# Mutating a helical minibinder against a bacterial ferredoxin

A proline, its rigid ring set in a loop just beyond a short hydrophobic stretch of helix, was the landmark of this site. Nearby lay a methionine, a leucine and several acidic side chains. The target was a ferredoxin from Bacteria candidate phyla, possibly one domain of a larger protein, and the binder was an 80-residue minibinder. All structures and outcomes were computed rather than measured, each effect reflecting how a predictive model rated the interface.

Target sequence: MDTEKIKIGKLMIDRNLCIGAASCIAVAPSTFELDPDNKAVLRRKAMPPTSDATARADLEDQGVDDEMLLLAAKSCPTQAIIVYDEEGKQIYP

Starting binder: SARRILRLWAKSFRRAYGKQDPEAARTVEEIARMSLDEAVEELIRLGRELARKGPAYRKMAIALIGFGEFLAFLVPEERQ

This is the structural model for those sequences.
């Protein structure tokens, strides 16, 4: 079974850990941006960007590959991006 | 693989910025077809070029330079 094929259910960003390294924005520019406090936030459909837990279905870009979202999270030097599967289980970090 | 990651990234760049700057998105699609070490160099060059155009281009410049540096890190030295 291919354990590299995951389905992400939601993401959140721990603002206390985020140092504004911008690696997630660089890796997934359709999903992440920096807010005025230089913290990464998730771009959402018809809603302001947020660091709060955001369902995959509510993300601005529905065409982004889950592999790229996970890679963006792994690129974060402080592991500030928390990734959950469709059952709500944390799968990264 | 770095090749697959670059291809997926180029699509994300187009979705993020293609309406705002179709020419930049087309250039990125062309860069995505280059060798990996050429792509790294061209992404950073394009990002620096756009950054000089002013603050409206800052987000694109960050994405281009940042991903170019990330891609360089991802590719083994032998295949850069």
């Amino acid at each position: 079974m291919d354990t590299e094929k995951i389905k992400i259910g939601k993401l959140m960003i721990d603002r206390n850990l985020c140092i504004g390294a911008a690696s997630c924005i660089a890796v997934a520019p359709s999903t992440f941006e920096l807010d005025p406090d230089n913290k990464a936030v998730l771009r959402r459909k018809a809603m302001p960007p947020t660091s709060d837990a955001t369902a995959r279905a509510d993300l601005e870009d529905q065409g982004v590959d889950d592999e790229m979202l996970l890679l963006a999270a792994k690129s974060c030097p402080t592991q500030a991006i928390i990734v959950y599967d469709e059952e709500g289980k944390q799968i990264y970090p | 693989s770095a090749r697959r990651i670059l291809r997926l990234w180029a699509k994300s760049f187009r979705r993020a910025y293609g309406k705002q700057d179709p020419e930049a998105a087309r250039t990125v699609e062309e860069i995505a077809r280059m060798s990996l070490d050429e792509a790294v160099e061209e992404l950073i060059r394009l990002g620096r070029e756009l950054a000089r155009k002013g603050p409206a281009y800052r987000k694109m410049a960050i994405a281009l330079i940042g991903f170019g540096e990330f891609l360089a890190f991802l590719v083994p030295e032998e295949r850069q």

The starting binder met the target with two helices. On helix 1, I5, L8 and W9 gathered around target M68, A16 lay against target P29 and S30, and R4 and R15 formed salt bridges. On helix 4, A63 touched target P29, while F70 covered target V27 and L71. Each mutant was made from the running best and compared with it.

## I5T, L8F, S12M and A16K

Together, these mutations had a negative predicted effect. Binder I5 had rested against target M68 and L71, L8 against target D65 and M68, and A16 against target P29 and S30, while S12 had only grazed the surface. The mutant could not be placed reliably, so its contacts were unknown. Lost hydrophobic contact or added bulk may have been responsible, but no single mutation could be blamed.

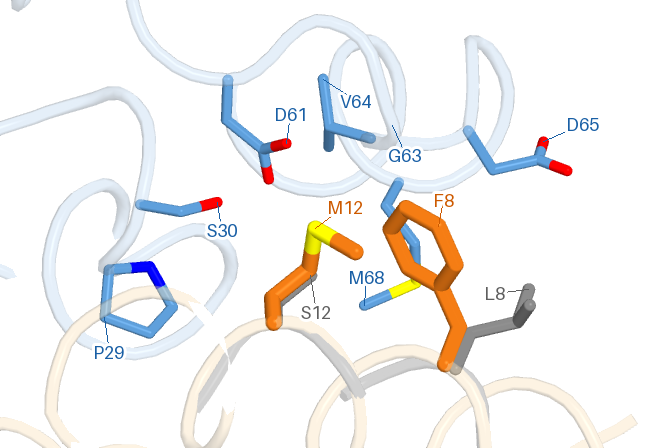
L8F and S12M overlaid on the earlier pose, with old side chains in gray, new ones in orange and target residues, including P29, D65 and M68, in blue. Throughout, dashed lines are the polar contacts of just the one model drawn; the text follows the consensus of the predictions, so the two can differ.

## F70L

Predicted binding was essentially unchanged by F70L, and the mutation was not kept. The phenylalanine had touched target V27 and L71, whereas leucine reached only L71. Elsewhere, binder Y17 gained contact with target P29. A smaller hydrophobic side chain seemed adequate here, perhaps helped by that new contact.

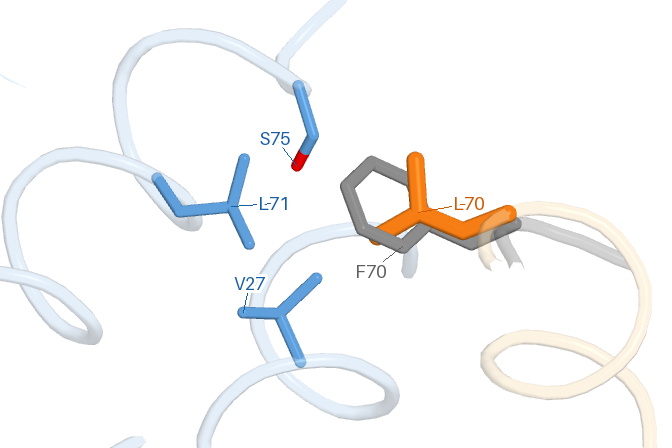
F70L beside target V27, L71 and S75.

## I5V

The I5V mutant performed on a par with the running best in silico, so isoleucine stayed. Valine is also branched and hydrophobic, and it kept the contacts with target M68 and L71. The extra carbon of isoleucine apparently added little.

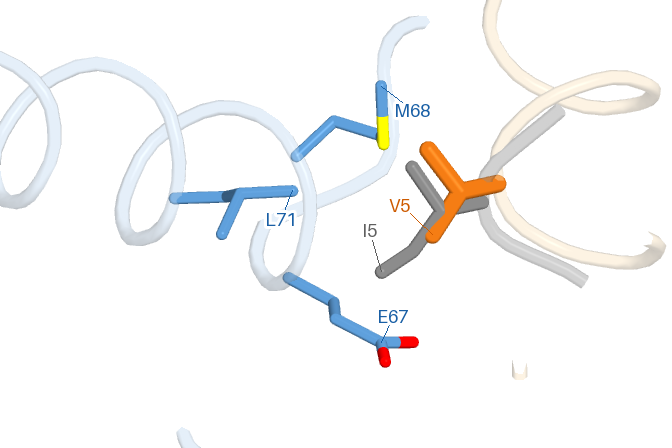
I5V with target E67, M68 and L71.

## Y17V, A63M, F67I and F70H

The modelled interface deteriorated with this combination. Binder A63 had sat against target P29 and F70 against target V27 and L71, while Y17 and F67 had been marginal to the interface. No dependable arrangement emerged for the mutant. Methionine may have crowded the proline, or polar histidine may have suited the hydrophobic patch poorly, but the effects could not be separated.

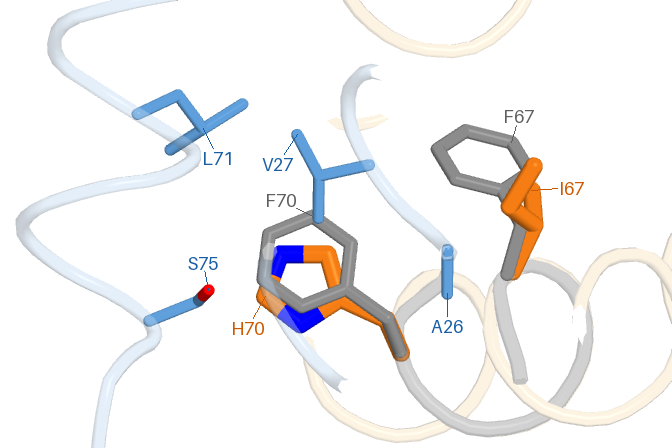
F70H and F67I overlaid on the earlier pose, near target A26, V27, L71 and S75.

## A63G

By the model, A63G made the design less likely to bind. It removed the methyl group that had met target P29, and the binder's position became uncertain. Glycine also gives the backbone more freedom and tends to destabilize helices, so the cost could have come from a lost contact, a looser helix 4, or both.

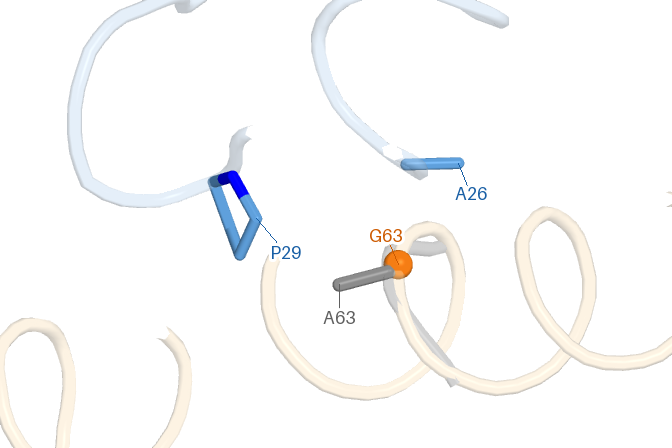
A63G overlaid on the earlier pose, next to target A26 and P29.

## I62K

The I62K mutant underperformed in silico. Binder I62 had only brushed target A22 and A26, yet with lysine the model found no convincing placement. Those alanines offer nothing to pair with a charge, so the penalty may have reflected the cost of drawing a charged group partly out of water.

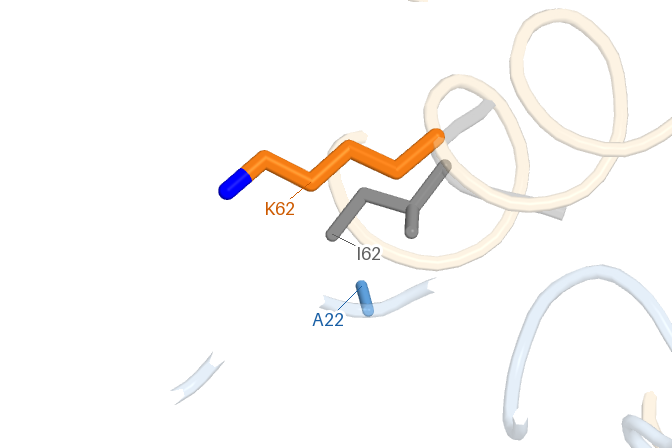
I62K near target A22.

## L8F, A16Q, A63V and F70Y

Predicted binding was weaker when these mutations were combined. All enlarged binder side chains that already touched the target: L8 at target D65 and M68, A16 and A63 around target P29, and F70 at target V27 and L71. Crowding was a plausible cause, although the predicted complex was too uncertain to show where.

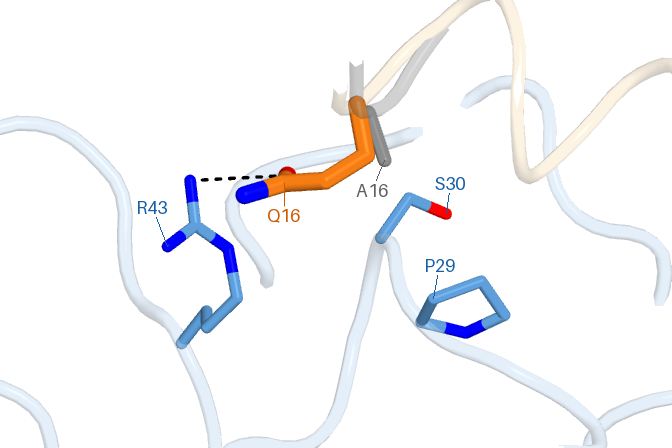
A16Q with target P29, S30 and R43.

## F70Y

On its own, F70Y had a negative predicted effect. Tyrosine added just a hydroxyl to the ring that had lain against target V27 and L71, and the binder no longer settled into a clear position. Since leucine had been tolerated, this spot seemed to need a nonpolar group more than an aromatic one. A hydroxyl takes up room and is costly to bury without a hydrogen-bond partner.

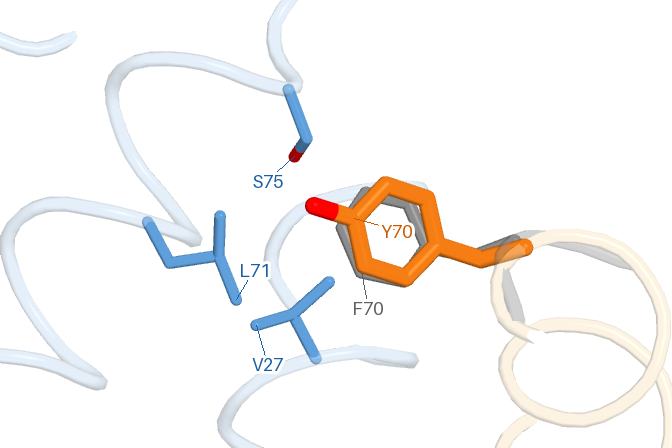
F70Y alongside target V27, L71 and S75.

## G66I

With G66I, the modelled interface deteriorated. Binder G66 had made only glancing contact with target A26, and the mutant gave no trustworthy contacts to compare. A glycine at an interface can look like a gap to fill, but here the absence of a side chain may have let helix 4 approach the target closely.

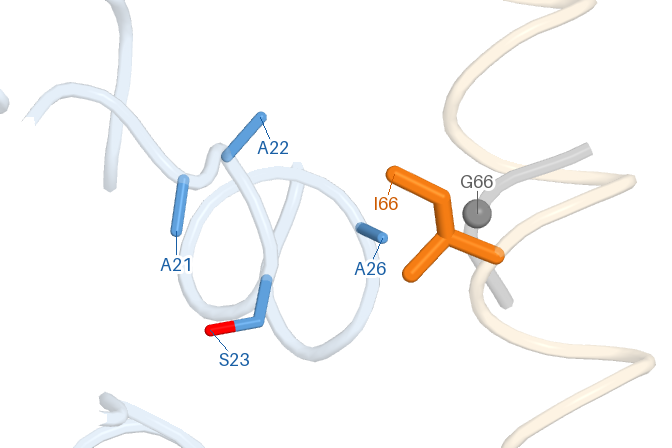
G66I facing target A21, A22, S23 and A26.

## W9F

W9F left the binder less likely to bind, according to the model. The tryptophan had donated a hydrogen bond to the backbone of target A26 while nestling against target V27 and M68. Phenylalanine is smaller and lacks the ring NH, and the mutant's placement was unreliable. The lost bond, the reduced surface or both probably mattered. The starting design remained the running best.

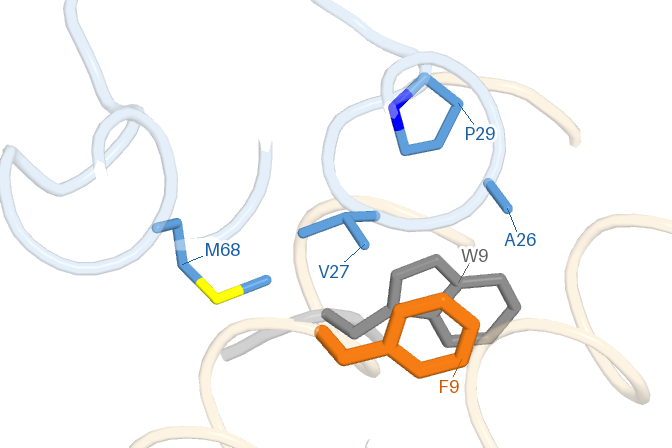
W9F among target A26, V27, P29 and M68.

## K59Q

Predicted binding became much stronger with K59Q, and this mutant became the running best. The lysine had scarcely reached target E33. Glutamine lay against target E33 and L34 and formed a hydrogen bond to the L34 backbone. A lysine near a glutamate looks attractive on paper, but a neutral amide with a well-placed backbone partner appeared to be worth more than that loose pairing of charges.

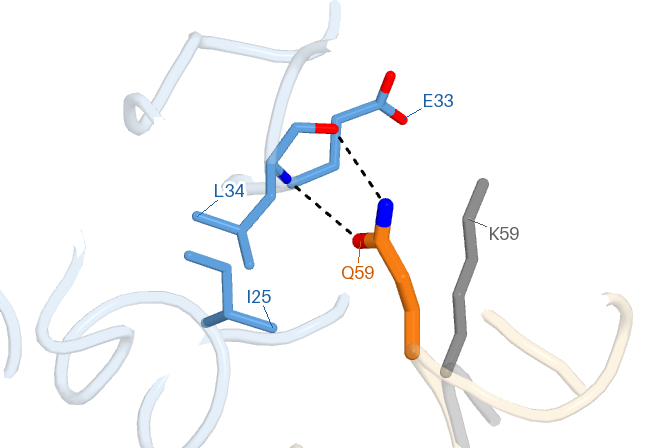
K59Q with target I25, E33 and L34.

## Q59H

Q59H underperformed the new running best by a wide margin in silico. The contacts with target E33 and L34 disappeared, hydrogen bond included, and the binder adopted a different pose with histidine against target I19. Histidine can also form hydrogen bonds, but its rigid ring presumably could not reproduce the geometry of glutamine, which was retained.

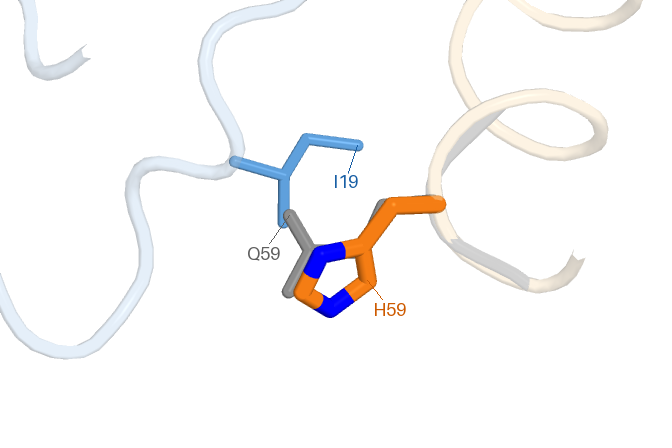
Q59H near target I19, with the earlier binder overlaid on the new pose.

## A16M

The predicted effect of A16M was neutral, and alanine was kept. Methionine held on to target S30 but exchanged target P29 for R43. Binder Y17 also gained a hydrogen bond to target R43, and binder I62 a contact with target I25. These additions brought no clear benefit, possibly because they only offset what was lost at the proline.

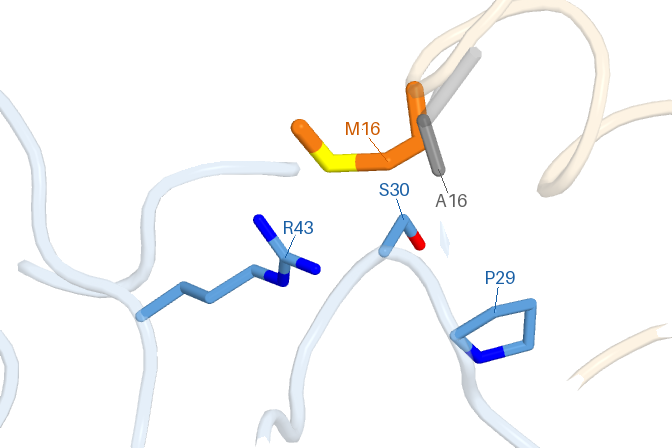
A16M beside target P29, S30 and R43.

## F13L

The modelled interface deteriorated sharply with F13L. Binder F13 had only skimmed target P29, and the mutant could not be positioned with confidence. So slight a contact did not explain so large a loss. The aromatic ring may have supported neighboring binder side chains or the fold itself.

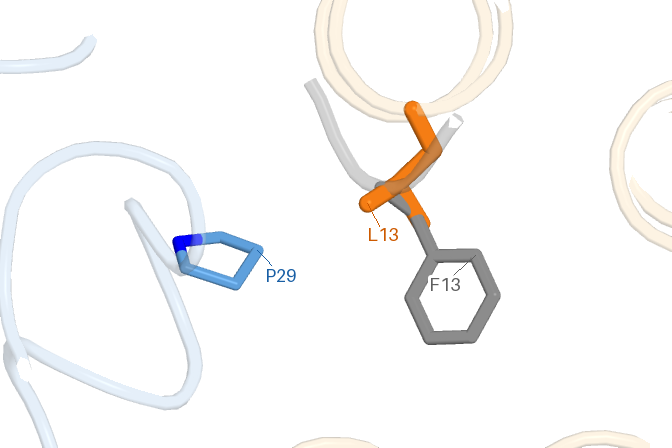
F13L overlaid on the earlier pose, by target P29.

## A63F

A63F made predicted binding far weaker. In the running best, binder A63 lightly touched target I25, A26 and P29, but with phenylalanine no credible complex emerged. The space between those residues was probably too small for a rigid aromatic ring.

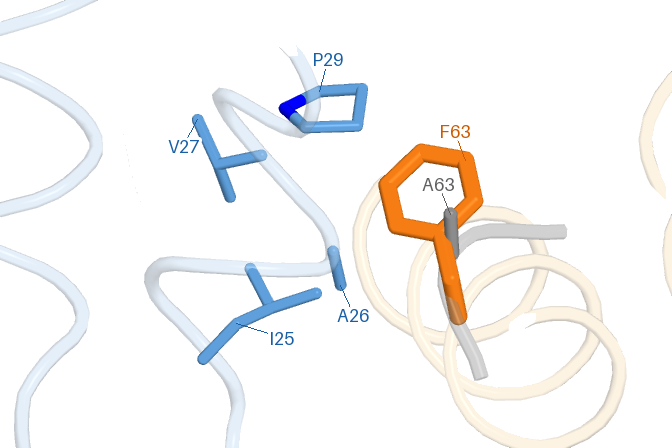
A63F overlaid on the earlier pose, among target I25, A26, V27 and P29.

## F13W, E49A, A63T and P76E

This mutant greatly outperformed the running best in silico and replaced it, carrying all four mutations forward. Binder W13 now rested firmly against target P29, and T63 fitted against target I25, A26 and P29, where their predecessors had made only faint contact. Binder positions 49 and 76 had no consistent contact with the target before or after.

Closer packing around the proline was the likeliest explanation, with threonine perhaps filling a space too tight for phenylalanine. However, none of these mutations was tested alone, and indirect effects of E49A or P76E remained possible.

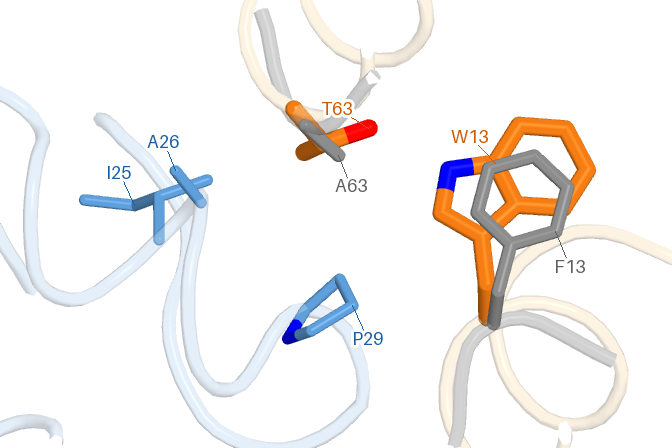
A63T and F13W with target I25, A26 and P29.

## R15Y, A16Q, R58L and T63I

The predicted effect of this set was negative, and it was not kept. Binder R15 had formed a salt bridge with target D61 and a hydrogen bond to the backbone of target G63, whereas tyrosine made no lasting contact. R58L removed a faint contact with target L34 and N38.

The binder also took a different pose. Its residue 16 left target P29 and S30 to touch L34 and form hydrogen bonds with N38 and the G20 backbone. Its residue 63 moved from target I25, A26 and P29 to I19 and A21. Losing the R15 anchor may have contributed, but the mutations were not separated.

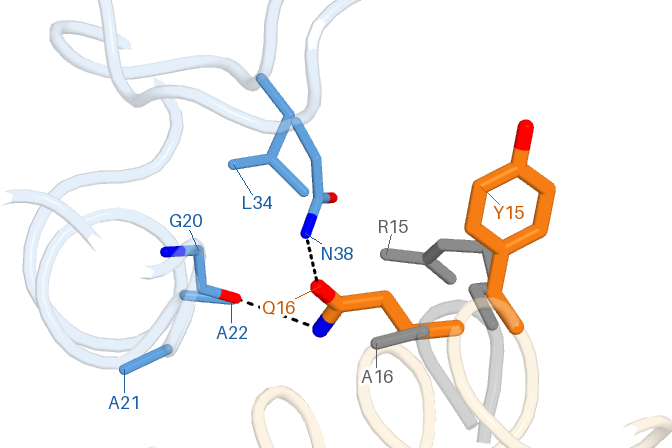
A16Q and R15Y with target G20, L34 and N38, the earlier binder overlaid on the new pose.

## The final design

The best design overall carried K59Q together with F13W, E49A, A63T and P76E. Its predicted binding was far stronger than that of the starting binder, and its interface was modelled with confidence.

Final binder: SARRILRLWAKSWRRAYGKQDPEAARTVEEIARMSLDEAVEELIRLGRALARKGPAYRQMAITLIGFGEFLAFLVEEERQ

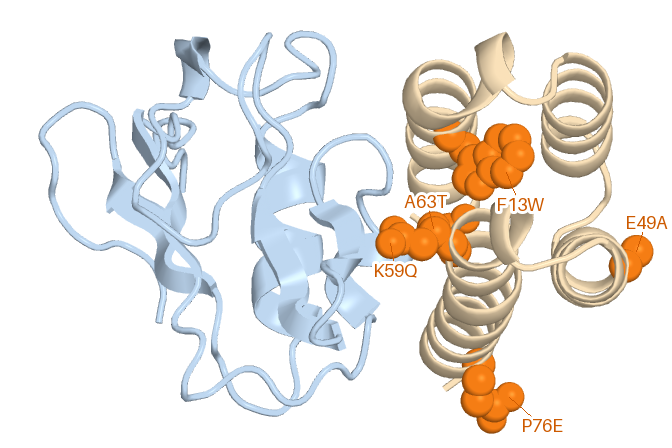
The whole final complex, with the target in pale blue, the binder in pale orange and the side chains that differ from the start as orange spheres.

## What this target wanted from a binder

The predictions favored close packing over target I25, A26, V27 and P29, supported by hydrogen bonds to the target's backbone. Binder W9 and Q59 supplied those bonds, to target A26 and L34 respectively, and single mutations supported both choices. Around the proline, the favored design had a large aromatic residue at binder position 13 and compact side chains at 16 and 63. Methionine was tolerated at 16, and the evidence for W13 and T63 came only from a combined mutant.

At target L71 and its neighbors, the model favored nonpolar binder side chains, accepting isoleucine or valine at 5 and phenylalanine or leucine at 70. Binder L8 covered target M68, while R4 paired with target D65 and E67, despite the like charge of target K5 nearby, and R15 with target D61. None of these three binder residues was tested alone.

The predictions argued against glycine or phenylalanine at binder position 63, isoleucine at 66, lysine at 62, tyrosine at 70, histidine at 59, and shrinking the aromatic residues at 9 and 13. Several of those positions made little contact with the target, so a light contact was no assurance that a residue could be freely changed.